# Designing a minibinder for a DUF523 domain-containing protein

How do you get hold of a surface that is already comfortable in water? Our site, on a DUF523 domain-containing protein from Frisingicoccus sp., is mostly loops, rich in lysine, arginine, asparagine and glycine. A binder has to displace water from these charged groups and exposed peptide bonds, and offer something in return.

Here is the target: MKVLVSACLMGRNCKYNGGNNRNAAVLDFVKDKDVVEICPEMLSGLGAPRKSVELVQGCVRSRDGADFTREFQEGVRRAMERIRGEKIDLAVLQSRSPSCGVRQIYDGTFGKRLIDGQGLFARALSEAGIPLMDAAEVPCAGEENPL

And here is our starting design, a 78-residue minibinder: QHQAEKEYMEKEYGEVDAFEEEGYTFYAAEYWDKKTGQNKVAFFDFESGKFYEILATQDEPVAEELLAMFKRAKLLNQ

Folding the sequences together gives this model.
Amino acid sequence: MKVLVSACLMGRNCKYNGGNNRNAAVLDFVKDKDVVEICPEMLSGLGAPRKSVELVQGCVRSRDGADFTREFQEGVRRAMERIRGEKIDLAVLQSRSPSCGVRQIYDGTFGKRLIDGQGLFARALSEAGIPLMDAAEVPCAGEENPL
Amino acid sequence: QHQAEKEYMEKEYGEVDAFEEEGYTFYAAEYWDKKTGQNKVAFFDFESGKFYEILATQDEPVAEELLAMFKRAKLLNQ
Repeated sequence: MKVLVSACLMGRNCKYNGGNNRNAAVLDFVKDKDVVEICPEMLSGLGAPRKSVELVQGCVRSRDGADFTREFQEGVRRAMERIRGEKIDLAVLQSRSPSCGVRQIYDGTFGKRLIDGQGLFARALSEAGIPLMDAAEVPCAGEENPL
Repeated sequence: QHQAEKEYMEKEYGEVDAFEEEGYTFYAAEYWDKKTGQNKVAFFDFESGKFYEILATQDEPVAEELLAMFKRAKLLNQ
């Protein structure tokens, strides 16, 4: 089984604030699987740390109004190119992320409020027919793996 | 209001959010603490004039989650 994982969940320091989102449940879930680690935001060329962003009416914007749509779209394009020809069985993606959010994303007001929706990379993966799992949905020890 | 404290937090921690929730008024900044390898939230409490910090209990917290962390941080530092 080949699993694509948001790189920050694996402990890579690619989060917008220069940290990571190392996730023990995700690490345990994929310990016996083939892993492809991807951070589409690192592939944008913006680096870590970088300004945080939210999706605002289809655009990617920072709190001060700067537009990063082109950079984020290029990051997604590069991520999809990197996995071209790979048989990805499942993508496990970082929750609430403007790139990787599966169930919810921030509403674009920078008010720390969520709406239902998907990030740019999650949408691209879904359109490619890859099953998605939000990192918050990964089974704990003793739960039956849904896939 | 409390612009100097906001600017201090911006320099020290990064992006700062302002909240007025359930009668509490505070600044919050989610940051990566390199020394401990942990995600934390730093707060400035308008009421007491004090700074607090606590481990983040949620990545990318919503306003309600930030308020819960703020209340806990205040309790631990009384």

Every structure and effect we discuss comes from computation, with nothing measured at the bench. Each mutant is built on the best design so far, the working design, and compared with it.

## 1. Positions 15 and 59

We begin with glutamine in place of Glu15 and serine in place of Asp59, and computed binding goes down. The binder's Glu15 hydrogen-bonds to the target's Ser52, backbone included, whereas glutamine only grazes Ser52 and Arg63. Ser59 turns simple packing against the target's Asn21 into hydrogen bonds with Asn21 and Lys15. That apparently cannot compensate, though both substitutions remove a negative charge and either could be responsible.

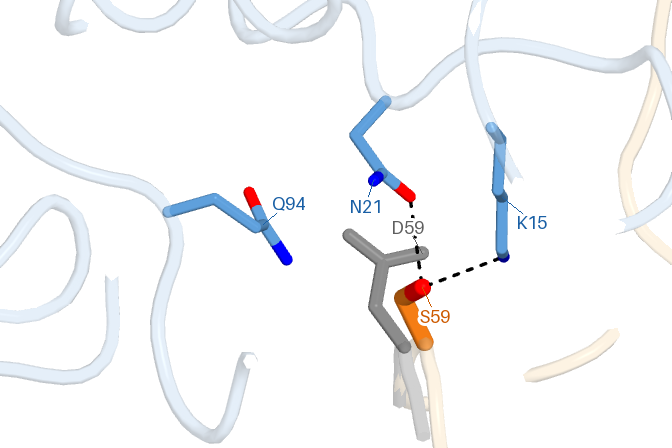
Serine in place of Asp59 near Lys15, Asn21 and Gln94, with the old side chain gray, the new one orange and target residues blue. Throughout, dashed lines are the polar contacts of just the one model drawn; some don't hold up in repeat predictions, and the text doesn't count them.

## 2. Positions 58 and 61

Glutamate in place of both Gln58 and Pro61 is predicted to be severely damaging. In this binder loop, Gln58 rests against the target's Arg96, and the backbone of Pro61 hydrogen-bonds to the target's Tyr106. The mutant cannot be placed reliably, so we have no new contacts to read. Losing proline's rigidity or crowding an already acidic loop are both plausible causes.

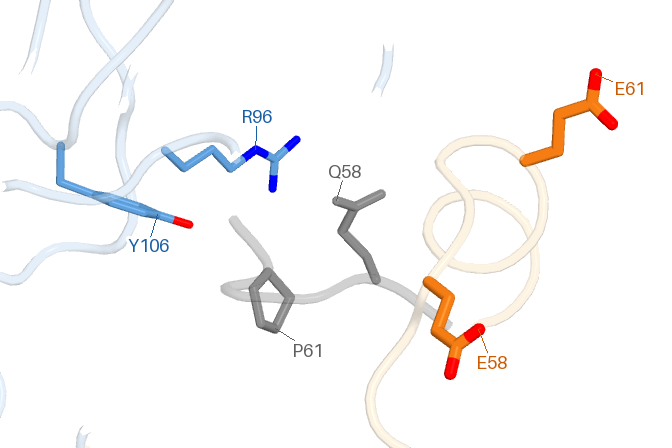
Glutamate in place of Gln58 and Pro61, laid onto the earlier design's pose, with the target's Arg96 and Tyr106.

## 3. Positions 15 and 59

With arginine in place of Glu15 and glutamate in place of Asp59, computed binding falls. Glu59 packs against the target's Asn21 as aspartate does. Arg15 still hydrogen-bonds to the target's Ser52, though not to its backbone, and brings positive charge close to Arg63 and Lys112. Nearby salt bridges rearrange, with the binder's Glu30 switching from Lys15 to Lys112. Repulsion is a reasonable suspect, although this pair cannot isolate it.

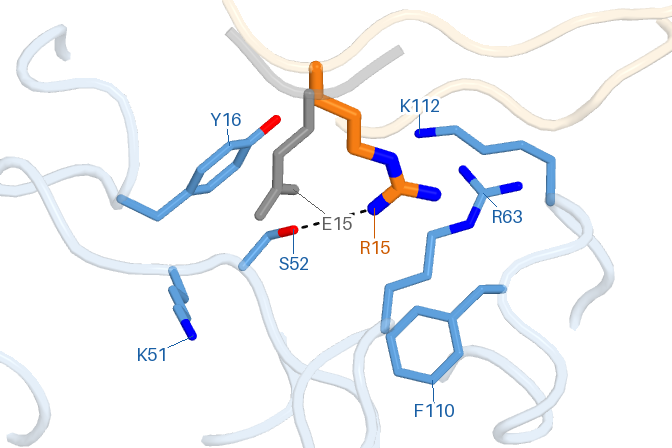
Arginine in place of Glu15, with target residues including Ser52, Arg63 and Lys112.

## 4. Positions 30 and 60

Now take alanine in place of Glu30 and histidine in place of Glu60. Computed binding drops sharply. Both glutamates form salt bridges with the target's Lys15, and Glu60 also engages Arg96 and Tyr106 through packing and backbone hydrogen bonds. No trustworthy binding arrangement emerges for the mutant, perhaps because the lysine loses these partners together.

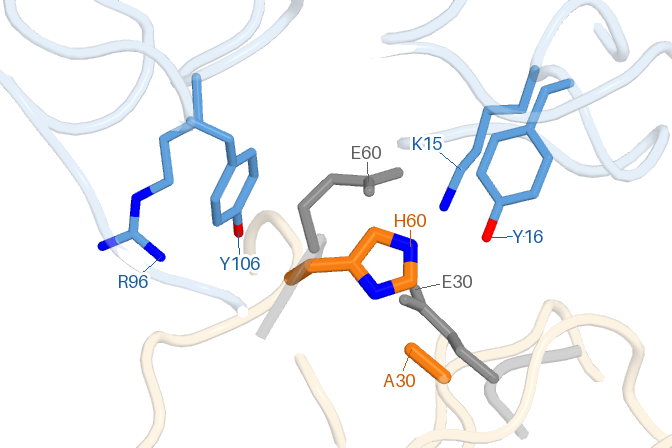
Alanine in place of Glu30 and histidine in place of Glu60, with the target's Lys15, Tyr16, Arg96 and Tyr106.

## 5. Position 66

Tyrosine in place of Leu66 is predicted to be advantageous. From the binder's second helix, leucine hardly reaches the target's Lys112, while tyrosine packs against it. An aromatic face can suit lysine's long hydrocarbon stem. The binder's Glu21 also gains a salt bridge to the target's Arg113, so some benefit may be indirect. Tyr66 joins the working design.

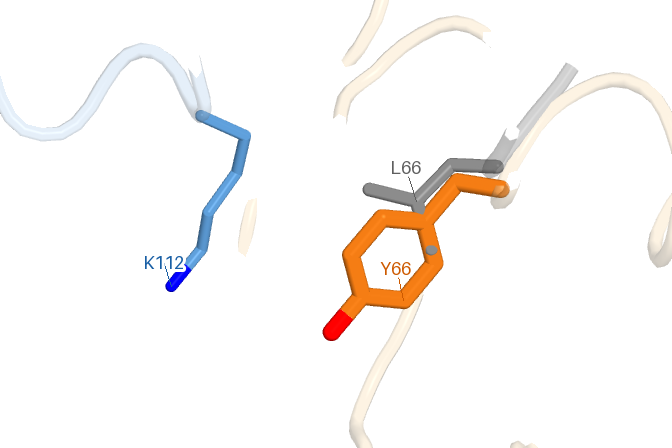
Tyrosine in place of Leu66, beside the target's Lys112.

## 6. Position 66

Next comes tryptophan in place of Tyr66, which lowers computed binding. Either ring packs against the target's Lys112. Some contacts appear elsewhere, but the salt bridges from the binder's Glu21 to Arg113 and Glu60 to Lys15 disappear. The bulkier ring may shift how the binder sits. We keep tyrosine.

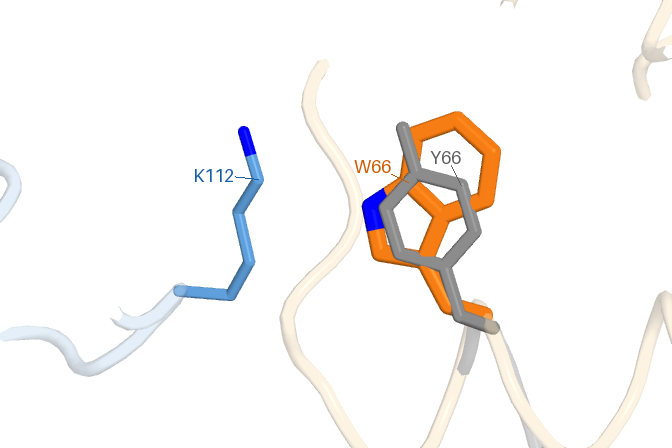
Tryptophan in place of Tyr66, beside the target's Lys112.

## 7. Positions 15 and 63

Serine in place of Glu15, together with phenylalanine in place of Ala63, is predicted to be highly damaging. Ser15 retains a hydrogen bond to the backbone of the target's Ser52 but gives up glutamate's other contacts there. Phe63 preserves alanine's backbone-to-backbone hydrogen bond with the target's Lys112 and adds nothing. Lost charge or awkward bulk could matter, but the contacts do not explain so large a fall.

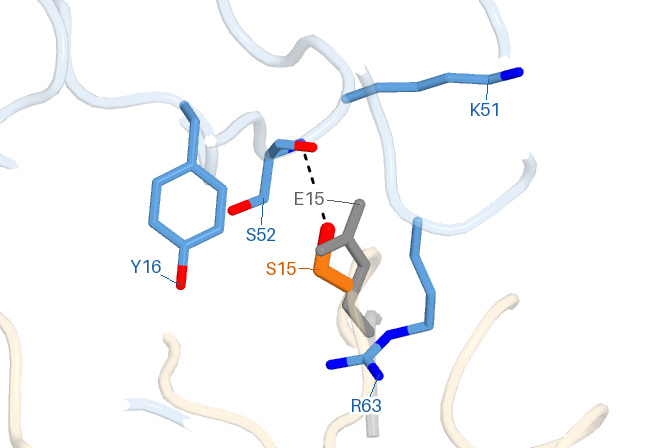
Serine in place of Glu15, with the target's Tyr16, Lys51, Ser52 and Arg63.

## 8. Position 30

Serine in place of Glu30 is predicted to be tolerated. This residue, on the binder's second strand, trades its salt bridge with the target's Lys15 for a backbone hydrogen bond with Asn17. The binder's Asp59 picks up a backbone hydrogen bond with Lys15, and Glu60 is still available. That makes the Glu30 bridge look dispensable on its own, but with no gain, the working design keeps it.

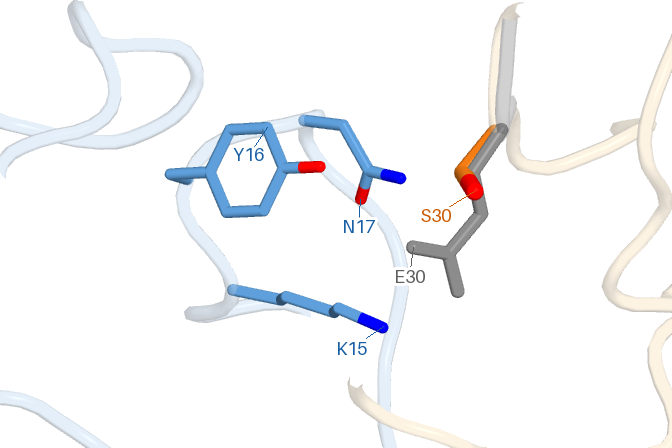
Serine in place of Glu30, with the target's Lys15, Tyr16 and Asn17.

## 9. Position 62

When we put threonine in place of Val62, computed binding goes up. Valine packs against the target's Lys112 and Leu114. Threonine keeps the Leu114 contact and shows a backbone hydrogen bond to Tyr106, which valine makes only in some models. Its similar branched shape, with a hydroxyl, may suit these partly polar surroundings, even though the binder's Asp17 loses its bridge to Lys112. We carry Thr62 forward.

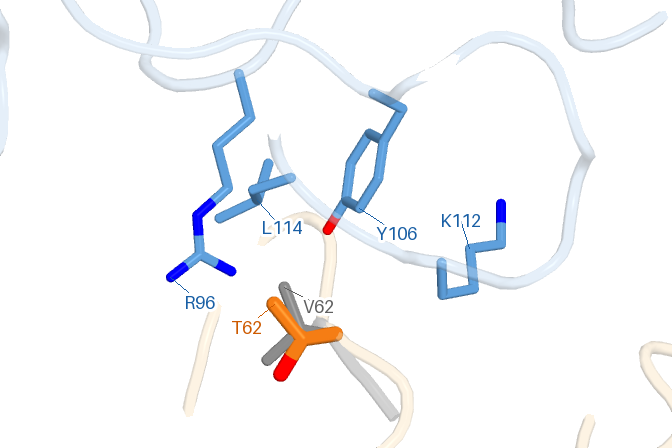
Threonine in place of Val62, with the target's Arg96, Tyr106, Lys112 and Leu114.

## 10. Position 58

Threonine in place of Gln58 leaves computed binding about level. Glutamine lies against the target's Arg96, which the shorter threonine merely brushes. That packing seems to contribute little, and Gln58 stays.

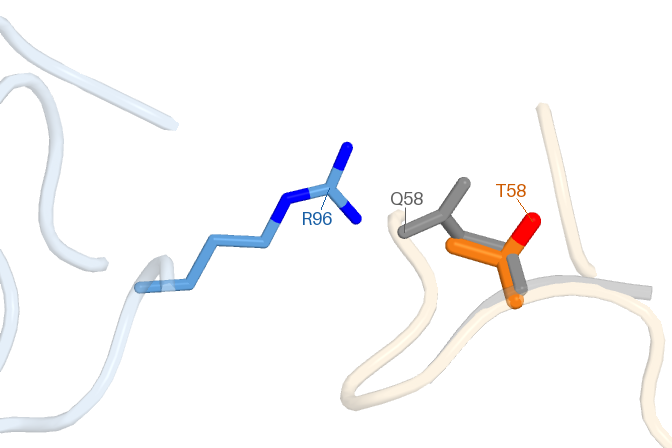
Threonine in place of Gln58, near the target's Arg96.

## 11. Position 65

Alanine in place of Glu65 is predicted to be damaging. Glutamate reaches from the second helix to form a salt bridge with the target's Arg96, and alanine makes no lasting contact. Among other shifts, the binder's Glu60 loses its bridge to Lys15, and Thr62 its hydrogen bond to Tyr106. We can infer that Glu65 helps seat the neighboring loop, and we retain it.

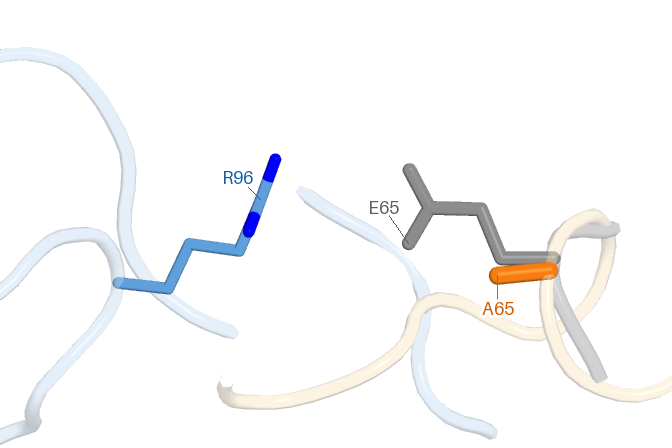
Alanine in place of Glu65, near the target's Arg96.

## 12. Position 16

With tyrosine in place of the binder's Val16, computed binding is essentially unchanged. Both side chains only skim the target's Arg63, so the ring seems to find little to rest on. Small contact gains elsewhere bring no net benefit, and valine remains.

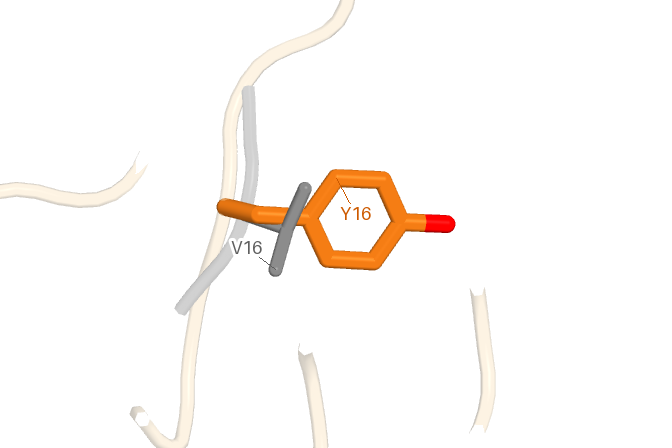
Tyrosine in place of Val16, with no target residue near enough to draw.

## 13. Position 32

Tyrosine in place of Trp32 is predicted to be tolerated. From the second strand, tryptophan covers the target's Gly19 and Asn20, while tyrosine covers only Gly19. Glycine leaves the backbone exposed, and either flat ring can apparently lie against it. The working design keeps Trp32.

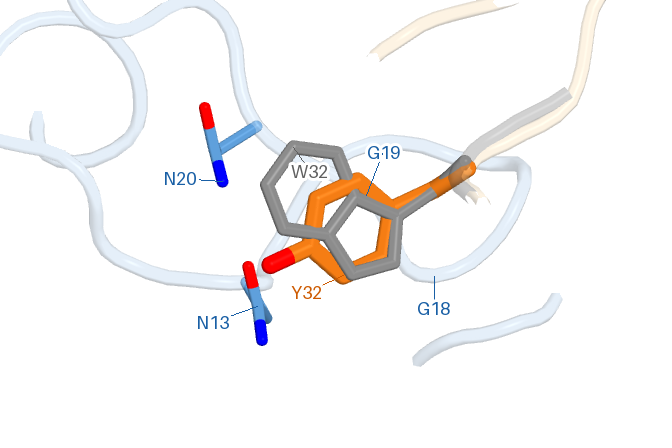
Tyrosine in place of Trp32, with the target's Asn13, Gly18, Gly19 and Asn20.

## 14. Positions 1 and 60

Serine in place of Gln1 and aspartate in place of Glu60 together raise computed binding. Neither residue at position 1 has a stable contact with the target. Asp60 keeps the salt bridge to the target's Lys15 and the backbone hydrogen bonds to Arg96 and Tyr106, while shedding packing against Arg96. A shorter acid may make these bonds with less flexibility to give up, but we cannot separate the two substitutions. Both enter the working design.

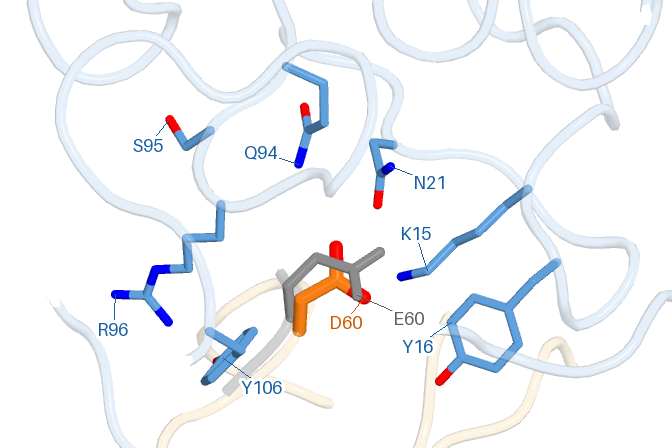
Aspartate in place of Glu60, with target residues including Lys15, Arg96 and Tyr106.

## 15. Positions 15 and 39

Glutamine in place of Glu15, paired with aspartate in place of Asn39, is predicted to be damaging. In the working design, Glu15 now bridges to the target's Arg63 as well as bonding to Ser52, and glutamine makes only glancing contact with either. Asp39 exchanges a hydrogen bond to the backbone of the target's Asn20 for a salt bridge with Lys15. Both mutants containing Gln15 fare worse, which casts suspicion on it, although it never appears alone.

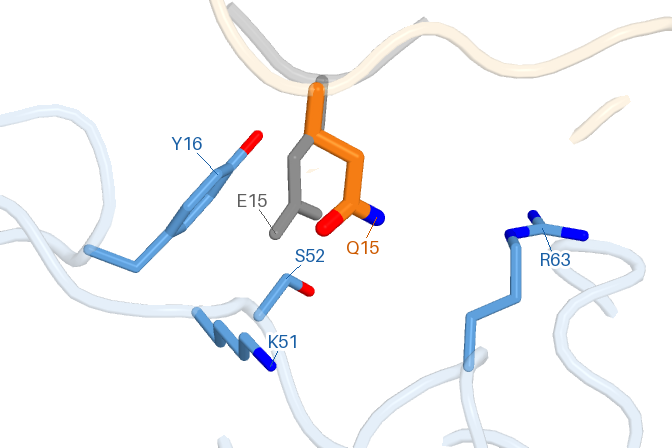
Glutamine in place of Glu15, with the target's Tyr16, Lys51, Ser52 and Arg63.

## 16. Positions 15 and 17

For aspartate in place of Glu15 and asparagine in place of Asp17, computed binding holds about steady. Asp15 loses the hydrogen bonds to the target's Ser52 but still packs there and bridges to Arg63. The binder's Asn17 hydrogen-bonds to Arg63 instead of forming a salt bridge, and packs against Lys112. Keeping an acid at position 15 may therefore matter more than the Ser52 bonds. Neither substitution is adopted.

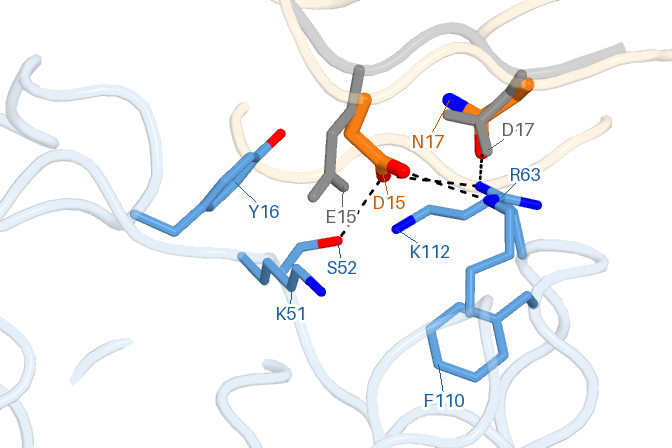
Aspartate in place of Glu15 and asparagine in place of Asp17, with target residues including Ser52, Arg63 and Lys112.

The best design overall is thus mutant 14, carrying Ser1, Asp60, Thr62 and Tyr66. Its predicted binding is far better than at the start, and its interface is modelled with confidence.

Its sequence is: SHQAEKEYMEKEYGEVDAFEEEGYTFYAAEYWDKKTGQNKVAFFDFESGKFYEILATQDDPTAEEYLAMFKRAKLLNQ

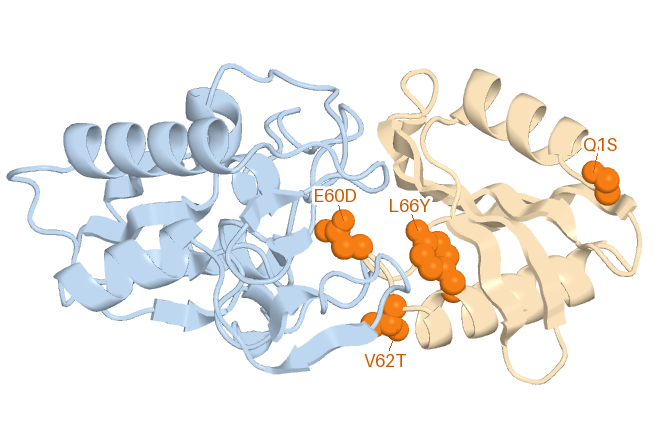
The final complex, with the target pale blue, the binder pale orange and side chains that differ from the start as orange spheres.

## What this target wants

The predictions favor acids placed against the target's positive residues: binder position 60 at Lys15, 65 at Arg96 and 15 at Arg63, with Asp17 and Glu21 supplying further bridges to Arg63 and Arg113. Position 65 has the most direct evidence, since the substitutions at 15 and 60 always have company.

They also favor preserving binder residues 60 to 63, whose backbone bonds to the target's Arg96, Tyr106 and Lys112. The best version has aspartate, proline, threonine and alanine there. Tyrosine beats both leucine and tryptophan at 66, although its packing on Lys112 is intermittent and absent from the final model. Position 32 accepts tryptophan or tyrosine over the target's Gly19, and positions 16, 30 and 58 allow some freedom.

Finally, the predictions argue against a neutral or positive residue at 15, against removing the acid at 65, and against stripping the acids from 30 and 60 together. Nor do they reward extra charge everywhere: adding glutamates at both 58 and 61 is severely damaging in the models, even on this positively charged site.